Side-chain recognition between a nanobody and UPF0102 protein C0617_16230

The nanobody covers a patch of the bacterial UPF0102 protein C0617_16230 where a helix lies beside a stretch of strand. The helix presents arginines and a lysine around a phenylalanine, while the strand offers small side chains and accessible backbone. Every structure and effect described here comes from computational prediction, not measurement.

Target sequence: MTEERLSLGRWGEEQASRFLRRKGMKILDRNMRTPVGEIDIVARLGKTLVFVEVKTRSSDAFGSPQEAVGPAKQRQILRTAQWYLGAGKGRGLQPRFDVVAVRPGQGGAASIEHIEDAFGA

Starting nanobody sequence: QWQLVESGGGLVQAGGSLRLSCTASGFTISNFDVGWYRQTAGNEREWVAFIDVGGFAYYADSVKGRFTISRDNAKNTVYLQMNSLKPEDTAVYYCAAFDDDDEDDTAYWGQGTPVTVSS

Predicted complex (target, then binder):
Amino acid sequence: MTEERLSLGRWGEEQASRFLRRKGMKILDRNMRTPVGEIDIVARLGKTLVFVEVKTRSSDAFGSPQEAVGPAKQRQILRTAQWYLGAGKGRGLQPRFDVVAVRPGQGGAASIEHIEDAFGA
Amino acid sequence: QWQLVESGGGLVQAGGSLRLSCTASGFTISNFDVGWYRQTAGNEREWVAFIDVGGFAYYADSVKGRFTISRDNAKNTVYLQMNSLKPEDTAVYYCAAFDDDDEDDTAYWGQGTPVTVSS
């Protein structure tokens, strides 16, 4: 398996997943699909159910990670989370919507910014 | 045999400082993400800080500005400098080293070092 088959987006999601696990979260789903959309990562931290959008940037000192999730994407994520919760998953948990921004660093390391509670209903 | 050993815990008054050490034997700690976690009786283990292989450090909100995680690769050691300690920081502190290629939560854990902060 060569590195050419890895896309930047897959790498970014893997880095985000590792980062969230190091922070003590349990990864419940990745690339979770419903009829109304997809969530990049679904995770749990104690009594919080965290829906995570991963944004990967190839080489960028410009733009805020918070600005990378526009109103239409936020609405899609909220609808998708409602489908997930309607399936009975996450009973008794408080939903939260996070953004994780990932950029390549030197030596294959990742630079990660985690915006907790980035948007709401 | 691959081991992590924590040290530096103890009893300290509120407002004081401690430095915890996490020393690896049998493996090179700089190849791993390393984190500090703490646990009180009857509660789940809580993340405190971690430092990745690239040297980026991350902190729980409850300790930001008071705690600093760092590496000394020449000593095969990761430190947690804990300043302005509060009674709520009382816990058993554990370090863990994580394989960066492992999608499972396979990790090497220390045995823990107790920290007590008296009021």
């Amino acid at each position: 398996m060569t590195e050419e088959r890895l896309s930047l987006g897959r790498w970014g999601e893997e880095q985000a997943s590792r980062f969230l696990r190091r922070k003590g979260m349990k990864i419940l789903d990745r690339n979770m699909r419903t009829p109304v959309g997809e969530i990049d990562i679904v995770a749990r931290l104690g009594k919080t159910l965290v829906f995570v959008e991963v944004k990967t940037r190839s080489s960028d000192a410009f733009g805020s990670p918070q600005e990378a999730v526009g109103p239409a994407k936020q609405r899609q994520i909220l609808r998708t989370a409602q489908w997930y919760l309607g399936a009975g998953k996450g009973r008794g948990l408080q939903p939260r919507f996070d953004v994780v921004a990932v950029r390549p660093g030197q030596g294959g390391a990742a630079s990660i910014e985690h915006i907790e509670d980035a948007f709401g209903a | 045999q691959w081991q992590l050993v924590e040290s530096g815990g103890g009893l300290v008054q509120a407002g004081g400082s401690l430095r915890l050490s996490c020393t690896a034997s049998g493996f090179t700690i700089s190849n791993f993400d390393v984190g500090w976690y703490r646990q009180t009786a009857g509660n789940e283990r809580e993340w405190v800080a971690f430092i990745d292989v690239g040297g980026f450090a991350y902190y729980a909100d409850s300790v930001k500005g008071r705690f600093t995680i760092s590496r000394d690769n020449a000593k095969n050691t990761v430190y947690l400098q804990m300043n302005s300690l509060k009674p709520e920081d009382t816990a058993v502190y554990y370090c863990a080293a994580f394989d960066d290629d492992d999608e499972d939560d396979t990790a090497y854990w220390g045995q823990g070092t107790p920290v007590t902060v008296s009021s």

Numbering runs sequentially along each chain and follows no antibody scheme. In the starting model, the binder gathers around target R22: F50 and F98 lie against it, D33 pairs with its charge, and Y37 hydrogen-bonds to its backbone. Each variant is made from, and compared with, the best design so far, called the working design, which is initially the starting sequence.

Set against the working design, the F50E+D105V variant is predicted to bind far more weakly. Binder F50, in CDR2, rests on target F19 and R22, while D105, in CDR3, forms a salt bridge with target R21. The edits put a charge at a packing site and remove one from an ion pair, so either could be responsible. The variant cannot be placed reliably on the target, leaving its own contacts unknown.

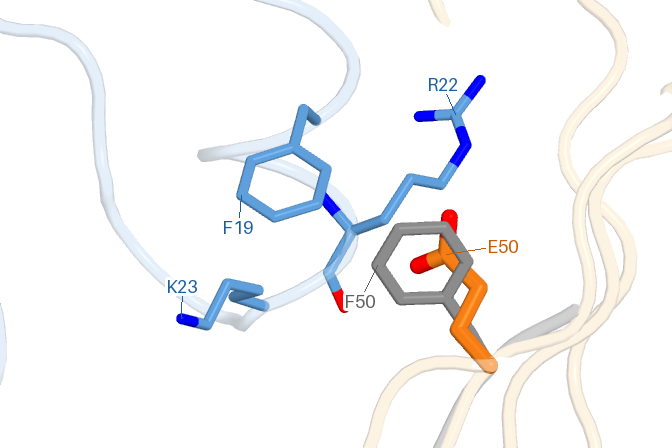
F50E is overlaid on the earlier pose near target F19, R22 and K23, with the old side chain gray, the new one orange and target residues blue. Each close-up shows one of several predicted models, with close polar atoms joined by dashes; the text counts only contacts that most of the models share.

The computed consequence of D33Y+E103S is greatly weakened binding. Binder D33, in CDR1, forms salt bridges with target R18 and R22, whereas binder E103 only grazes target R21. No dependable pose emerges. Losing the aspartate is the more plausible cause, although the pair does not separate the edits.

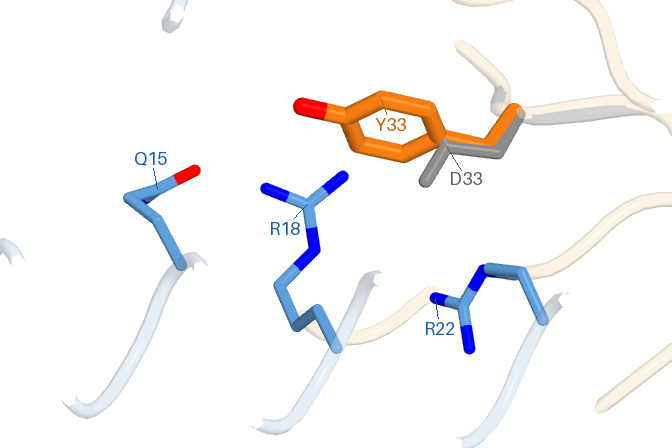
D33Y is overlaid on the earlier pose beside target Q15, R18 and R22.

F98W weakens predicted binding. The phenyl ring of binder F98, in CDR3, lies against target R22, a favorable pairing of aromatic surface and arginine. Tryptophan keeps that chemistry but needs more room, which may be awkward in this setting. The variant's placement is too uncertain to tell.

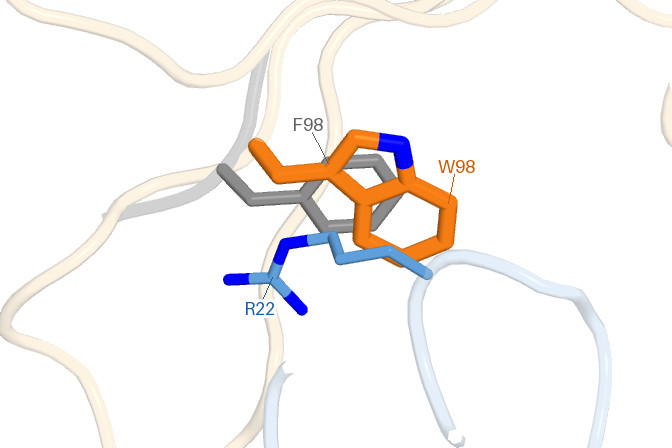
F98W is shown with target R22.

Modelled binding under D33G+D105G is severely impaired, and no clear pose remains. Glycine removes the binder carboxylates that pair with target R18, R21 and R22, and it also loosens the backbone. Lost charge pairing and added loop flexibility could both contribute.

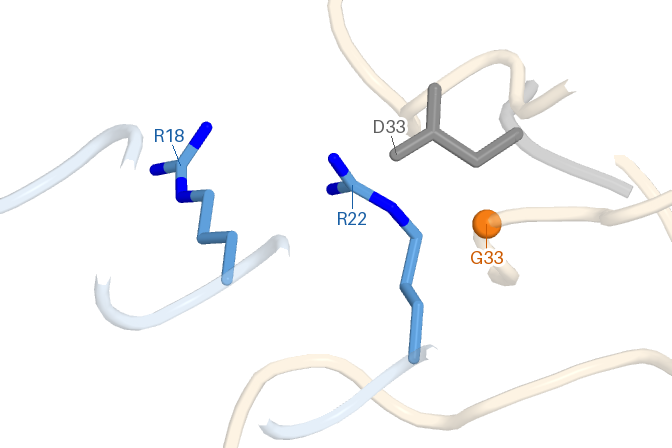
D33G is shown with target R18 and R22.

Y58V is likely a major setback for predicted binding. Binder Y58, in CDR2, sets its ring against target F19. The short, branched valine probably cannot span that distance, though the variant gives no trustworthy geometry. Being nonpolar is apparently not enough here.

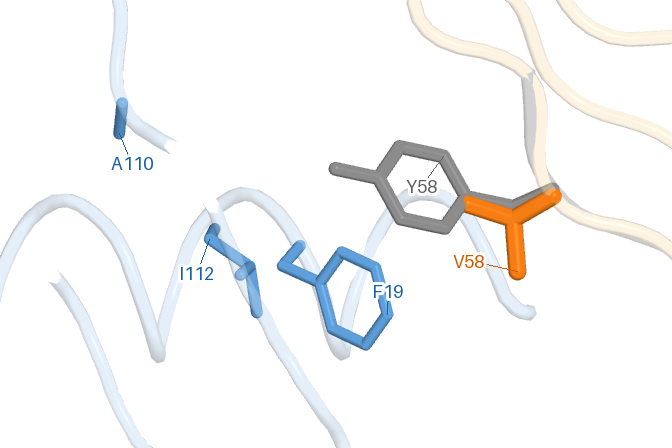
Y58V is overlaid on the earlier pose near target F19, A110 and I112.

Built from the working design, the D105L variant is predicted to be much the weaker binder. Leucine resembles aspartate in shape but cannot form the salt bridge with target R21. Although its position is unresolved, this single edit suggests that the binder needs the charge at 105.

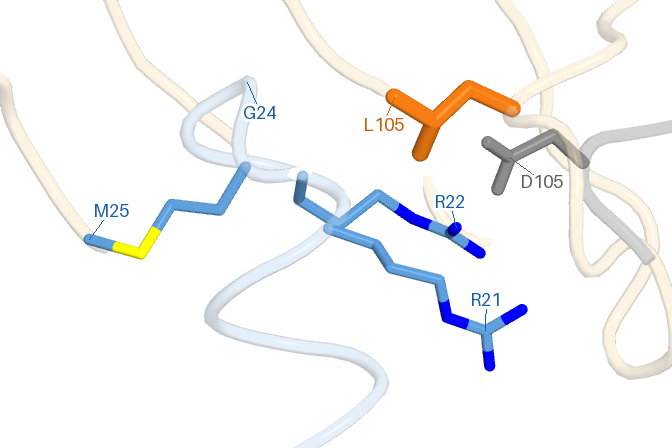
D105L is shown with target R21, R22, G24 and M25.

Compared with the working design, F98Y+D99W is expected to bind far more weakly. Both binder positions meet target R22, F98 through packing and D99 through a backbone hydrogen bond. Enlarging these neighbors together may distort CDR3, but without a settled pose the cause remains open.

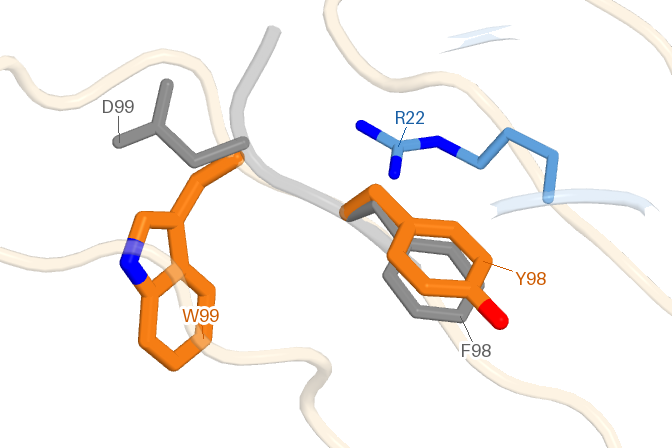
F98Y+D99W is overlaid on the earlier pose beside target R22.

The predicted consequence of F50L+F56M is a large loss of binding. Binder F50 covers target F19 and R22, and binder F56 lies on target A110 and S111. The replacements stay hydrophobic, yet the complex becomes ill defined, suggesting that a flat ring matters at one or both sites.

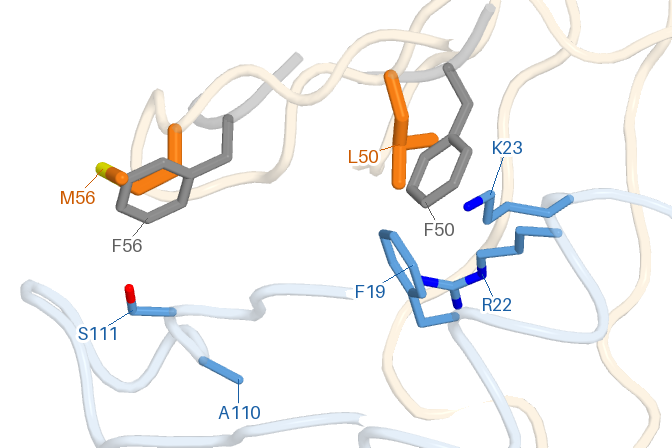
F50L+F56M is shown with target F19, R22, K23, A110 and S111.

D33W sharply weakens modelled binding. A bulky neutral ring replaces the small acid that engages target R18 and R22, and no reliable new contacts can be assigned. The result agrees with the tyrosine and glycine variants: large or small, each replacement removes the charge, which is probably what this site requires.

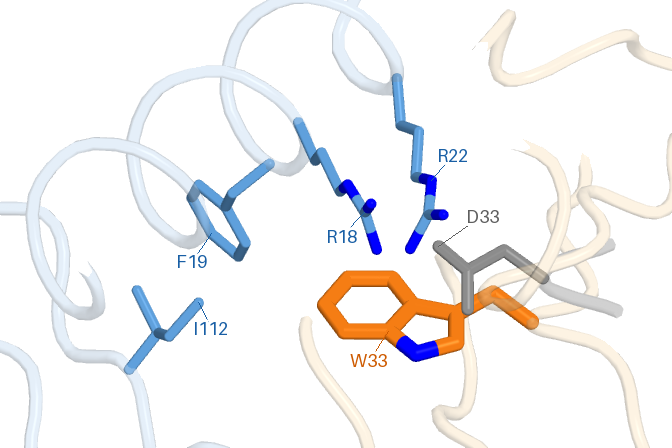
D33W is shown with target R18, F19, R22 and I112.

Under F98E+D105L, computed binding is heavily impaired and the pose is uncertain. The binder gives up its ring against target R22 and its salt bridge to target R21. Net charge is unchanged, so an acid elsewhere in CDR3 apparently does not compensate for these local losses.

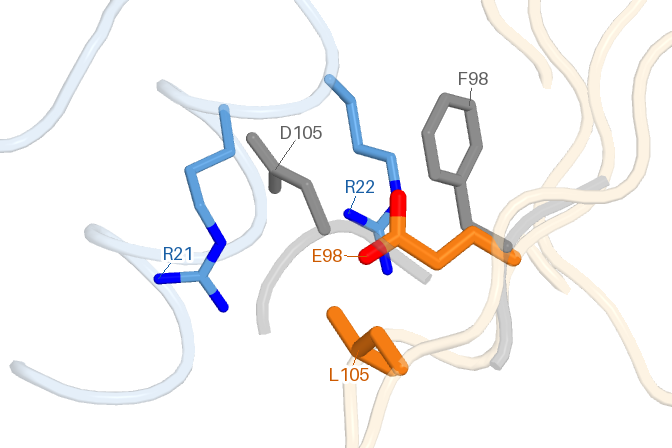
F98E+D105L is overlaid on the earlier pose near target R21 and R22.

F50W is a predicted setback. Tryptophan could still offer target F19 and R22 an aromatic face, which may be why the loss is smaller than in the paired variants carrying glutamate or leucine here. Its placement is unclear, but the site seems sized for phenylalanine.

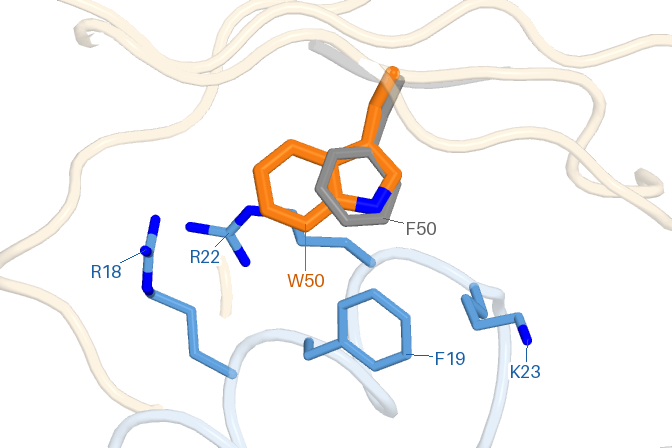
F50W is shown with target R18, F19, R22 and K23.

The F98E variant, made from the working design, is computed to be by far the weaker binder. A glutamate near target R22 might seem attractive, yet no stable arrangement appears. Since tryptophan costs less at this position, the arginine seems to favor a broad ring here over another opposite charge.

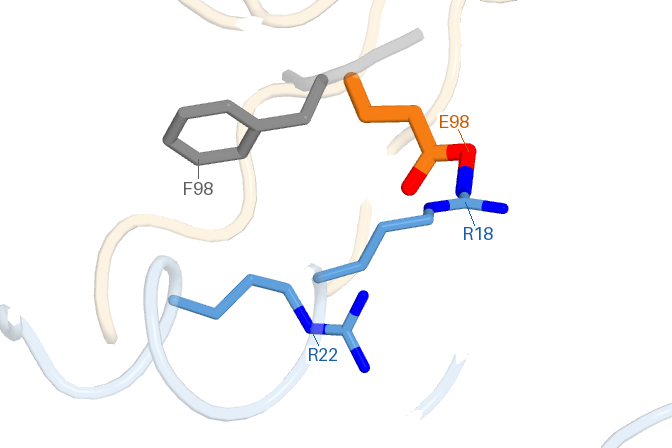
F98E is shown with target R18 and R22.

Relative to the working design, F50E+Y58M is predicted to bind much more weakly. The binder rings that flank target F19 are both removed, and the nanobody finds no definite position. Disruption of this aromatic cluster is a reasonable explanation, though the share of each edit is unknown.

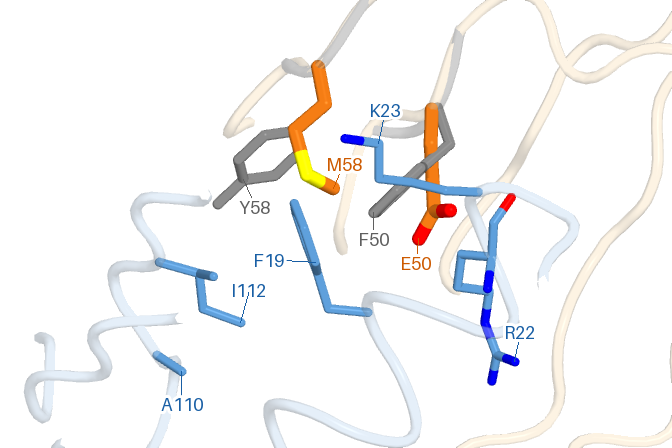
F50E+Y58M is overlaid on the earlier pose near target F19, R22, K23, A110 and I112.

The modelled consequence of F50W+F98Y is greatly weakened binding, with no secure pose. Both binder residues that lie against target R22 remain aromatic but grow. The loss exceeds that of F50W alone, so the added hydroxyl at 98 appears unhelpful, at least alongside W50.

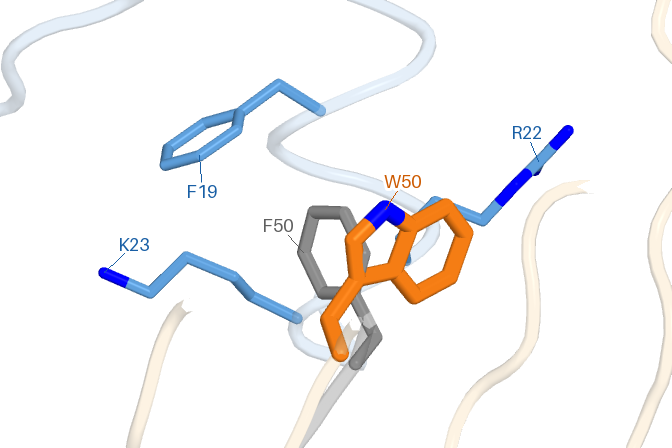
F50W is overlaid on the earlier pose beside target F19, R22 and K23.

D52N+F98W improves predicted binding and becomes the working design. Binder D52, in CDR2, only brushes target A110, whereas N52 hydrogen-bonds to its backbone. An amide can donate a hydrogen bond, which a charged carboxylate cannot. Binder W98 lies against target R22 as phenylalanine did. Because F98W alone is unfavorable, the gain points to D52N, though whether tryptophan helps once N52 is present is untested.

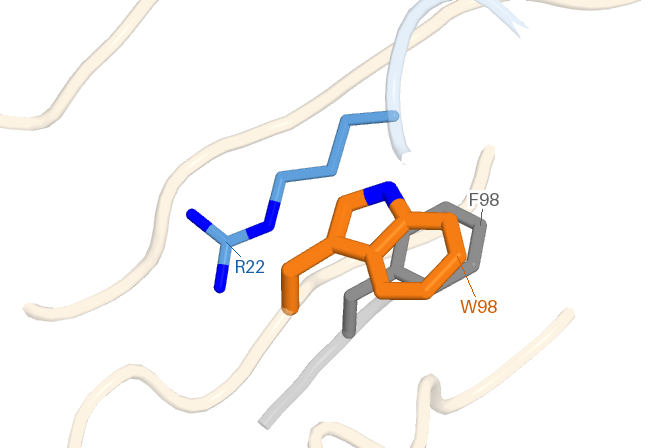
F98W is shown beside target R22.

Computed binding under F56Y+D99S is improved, and both edits are carried forward. Binder Y56 keeps the packing on target A110 and S111, extends it to target G105 and hydrogen-bonds to the backbone of target Q106. Binder D99 makes only glancing contact with target R22 in the working design, while S99 has a backbone hydrogen bond to it. Either edit could supply the gain.

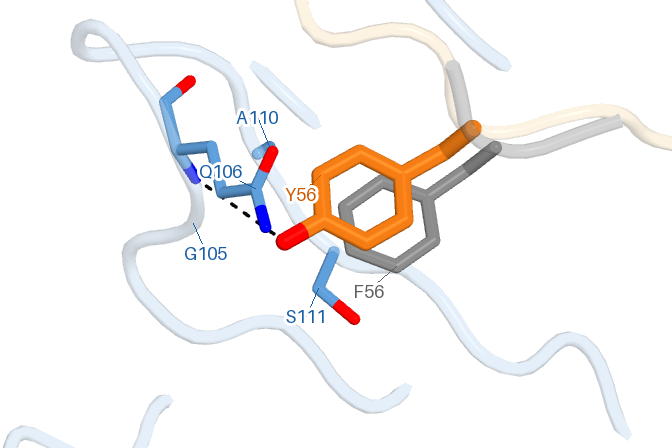
F56Y is shown with target G105, Q106, A110 and S111.

N52D is likely a large setback for modelled binding, and the working design keeps N52. With aspartate restored, the hydrogen bond to the backbone of target A110 fades to a marginal contact. Elsewhere, binder D33 gains a salt bridge with target R18, while binder D100 loses its backbone hydrogen bond to that arginine. Asparagine and aspartate are nearly equal in size, so the strand probably needs a neutral donor here.

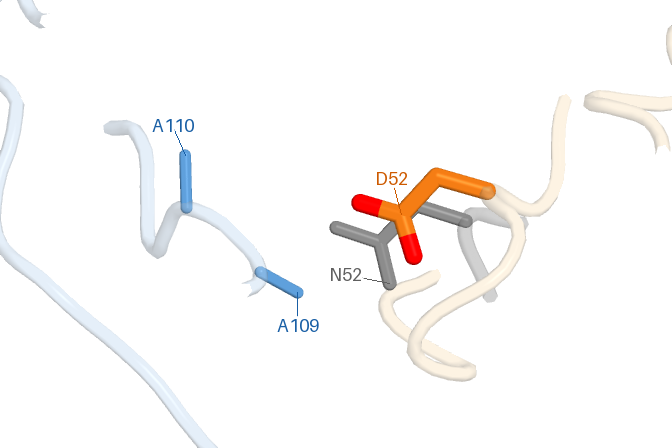
N52D is shown with target A109 and A110.

Derived from the working design, the D100V variant is predicted to be the stronger binder and takes its place. Binder V100 keeps the backbone hydrogen bond to target R18 but gives up the aspartate's salt bridges with target R18 and R22. Binder S99 also loses its backbone hydrogen bond to target R22. These contacts do not explain the gain, though less crowding of negative charge in the acidic CDR3 is one possibility.

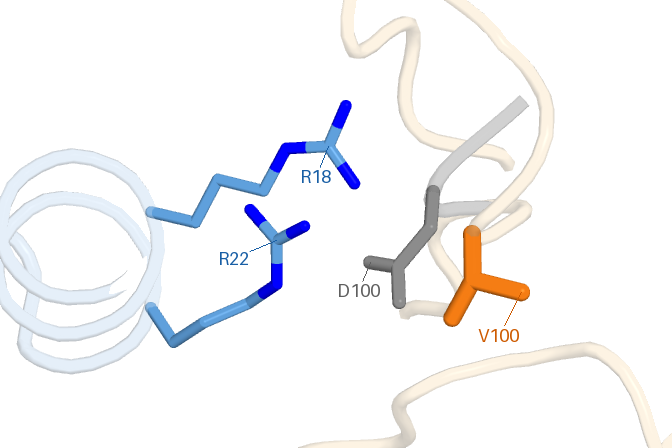
D100V is shown with target R18 and R22.

Against the working design, Y58W+D105I is expected to bind far more weakly and is not retained. Binder W58 keeps the tyrosine's packing on target F19 and I112 and the hydrogen bond to the I112 backbone. Binder I105 makes no lasting contact, where D105 forms salt bridges with target R21 and R22. Binder D33 gains packing on target R22, but binder E103 approaches the like charge of target E14, and binder V100 loses its bond to target R18. The contacts and the earlier D105L result implicate position 105, without clearing Y58W.

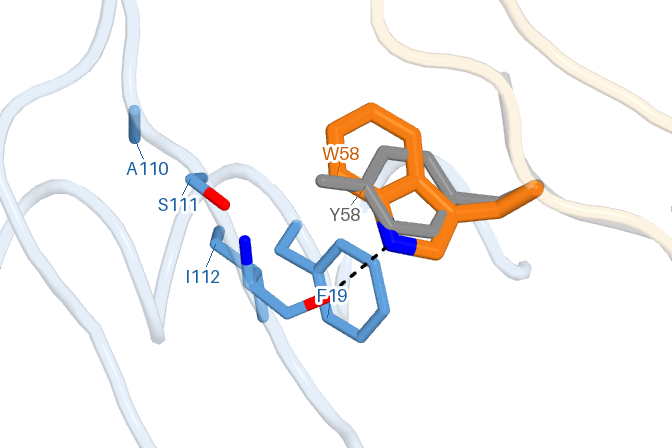
Y58W is shown with target F19, A110, S111 and I112.

The best design overall carries D52N+F56Y+F98W+D99S+D100V. It ranks far above the start in predicted binding, and its interface is modelled with confidence.

Final nanobody sequence: QWQLVESGGGLVQAGGSLRLSCTASGFTISNFDVGWYRQTAGNEREWVAFINVGGYAYYADSVKGRFTISRDNAKNTVYLQMNSLKPEDTAVYYCAAWSVDDEDDTAYWGQGTPVTVSS

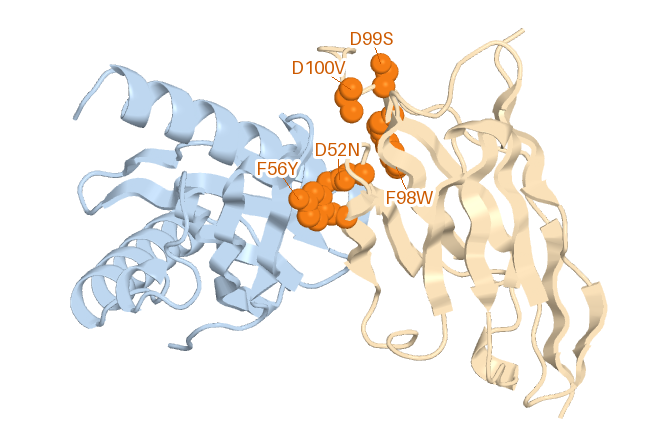
The whole final complex is shown with the target pale blue, the binder pale orange and the side chains that differ from the start as orange spheres.

Along the target helix, the predictions favor well-placed acids and rings. Binder D33 and D105 pair with target R22, and D105 also reaches target R21. Binder F50 and Y58 enclose target F19, while F50 and an aromatic residue at 98 lie against target R22. Tryptophan serves at 98 in the designs that also carry N52. Framework Y37 and W47 contact target R22 and K23, respectively, but their importance is untested.

Along the target strand, the predictions favor neutral side chains that can hydrogen-bond to backbone: asparagine at binder position 52 and, with less direct support, tyrosine at 56, which comes together with serine at 99. They disfavor removing the acids at 33 and 105, replacing the rings at 50, 58 and 98 with aliphatic or charged groups, and enlarging F50. They also argue against choosing acids simply because the target patch is basic, since the binder fares better with asparagine at 52, a ring at 98 and valine at 100.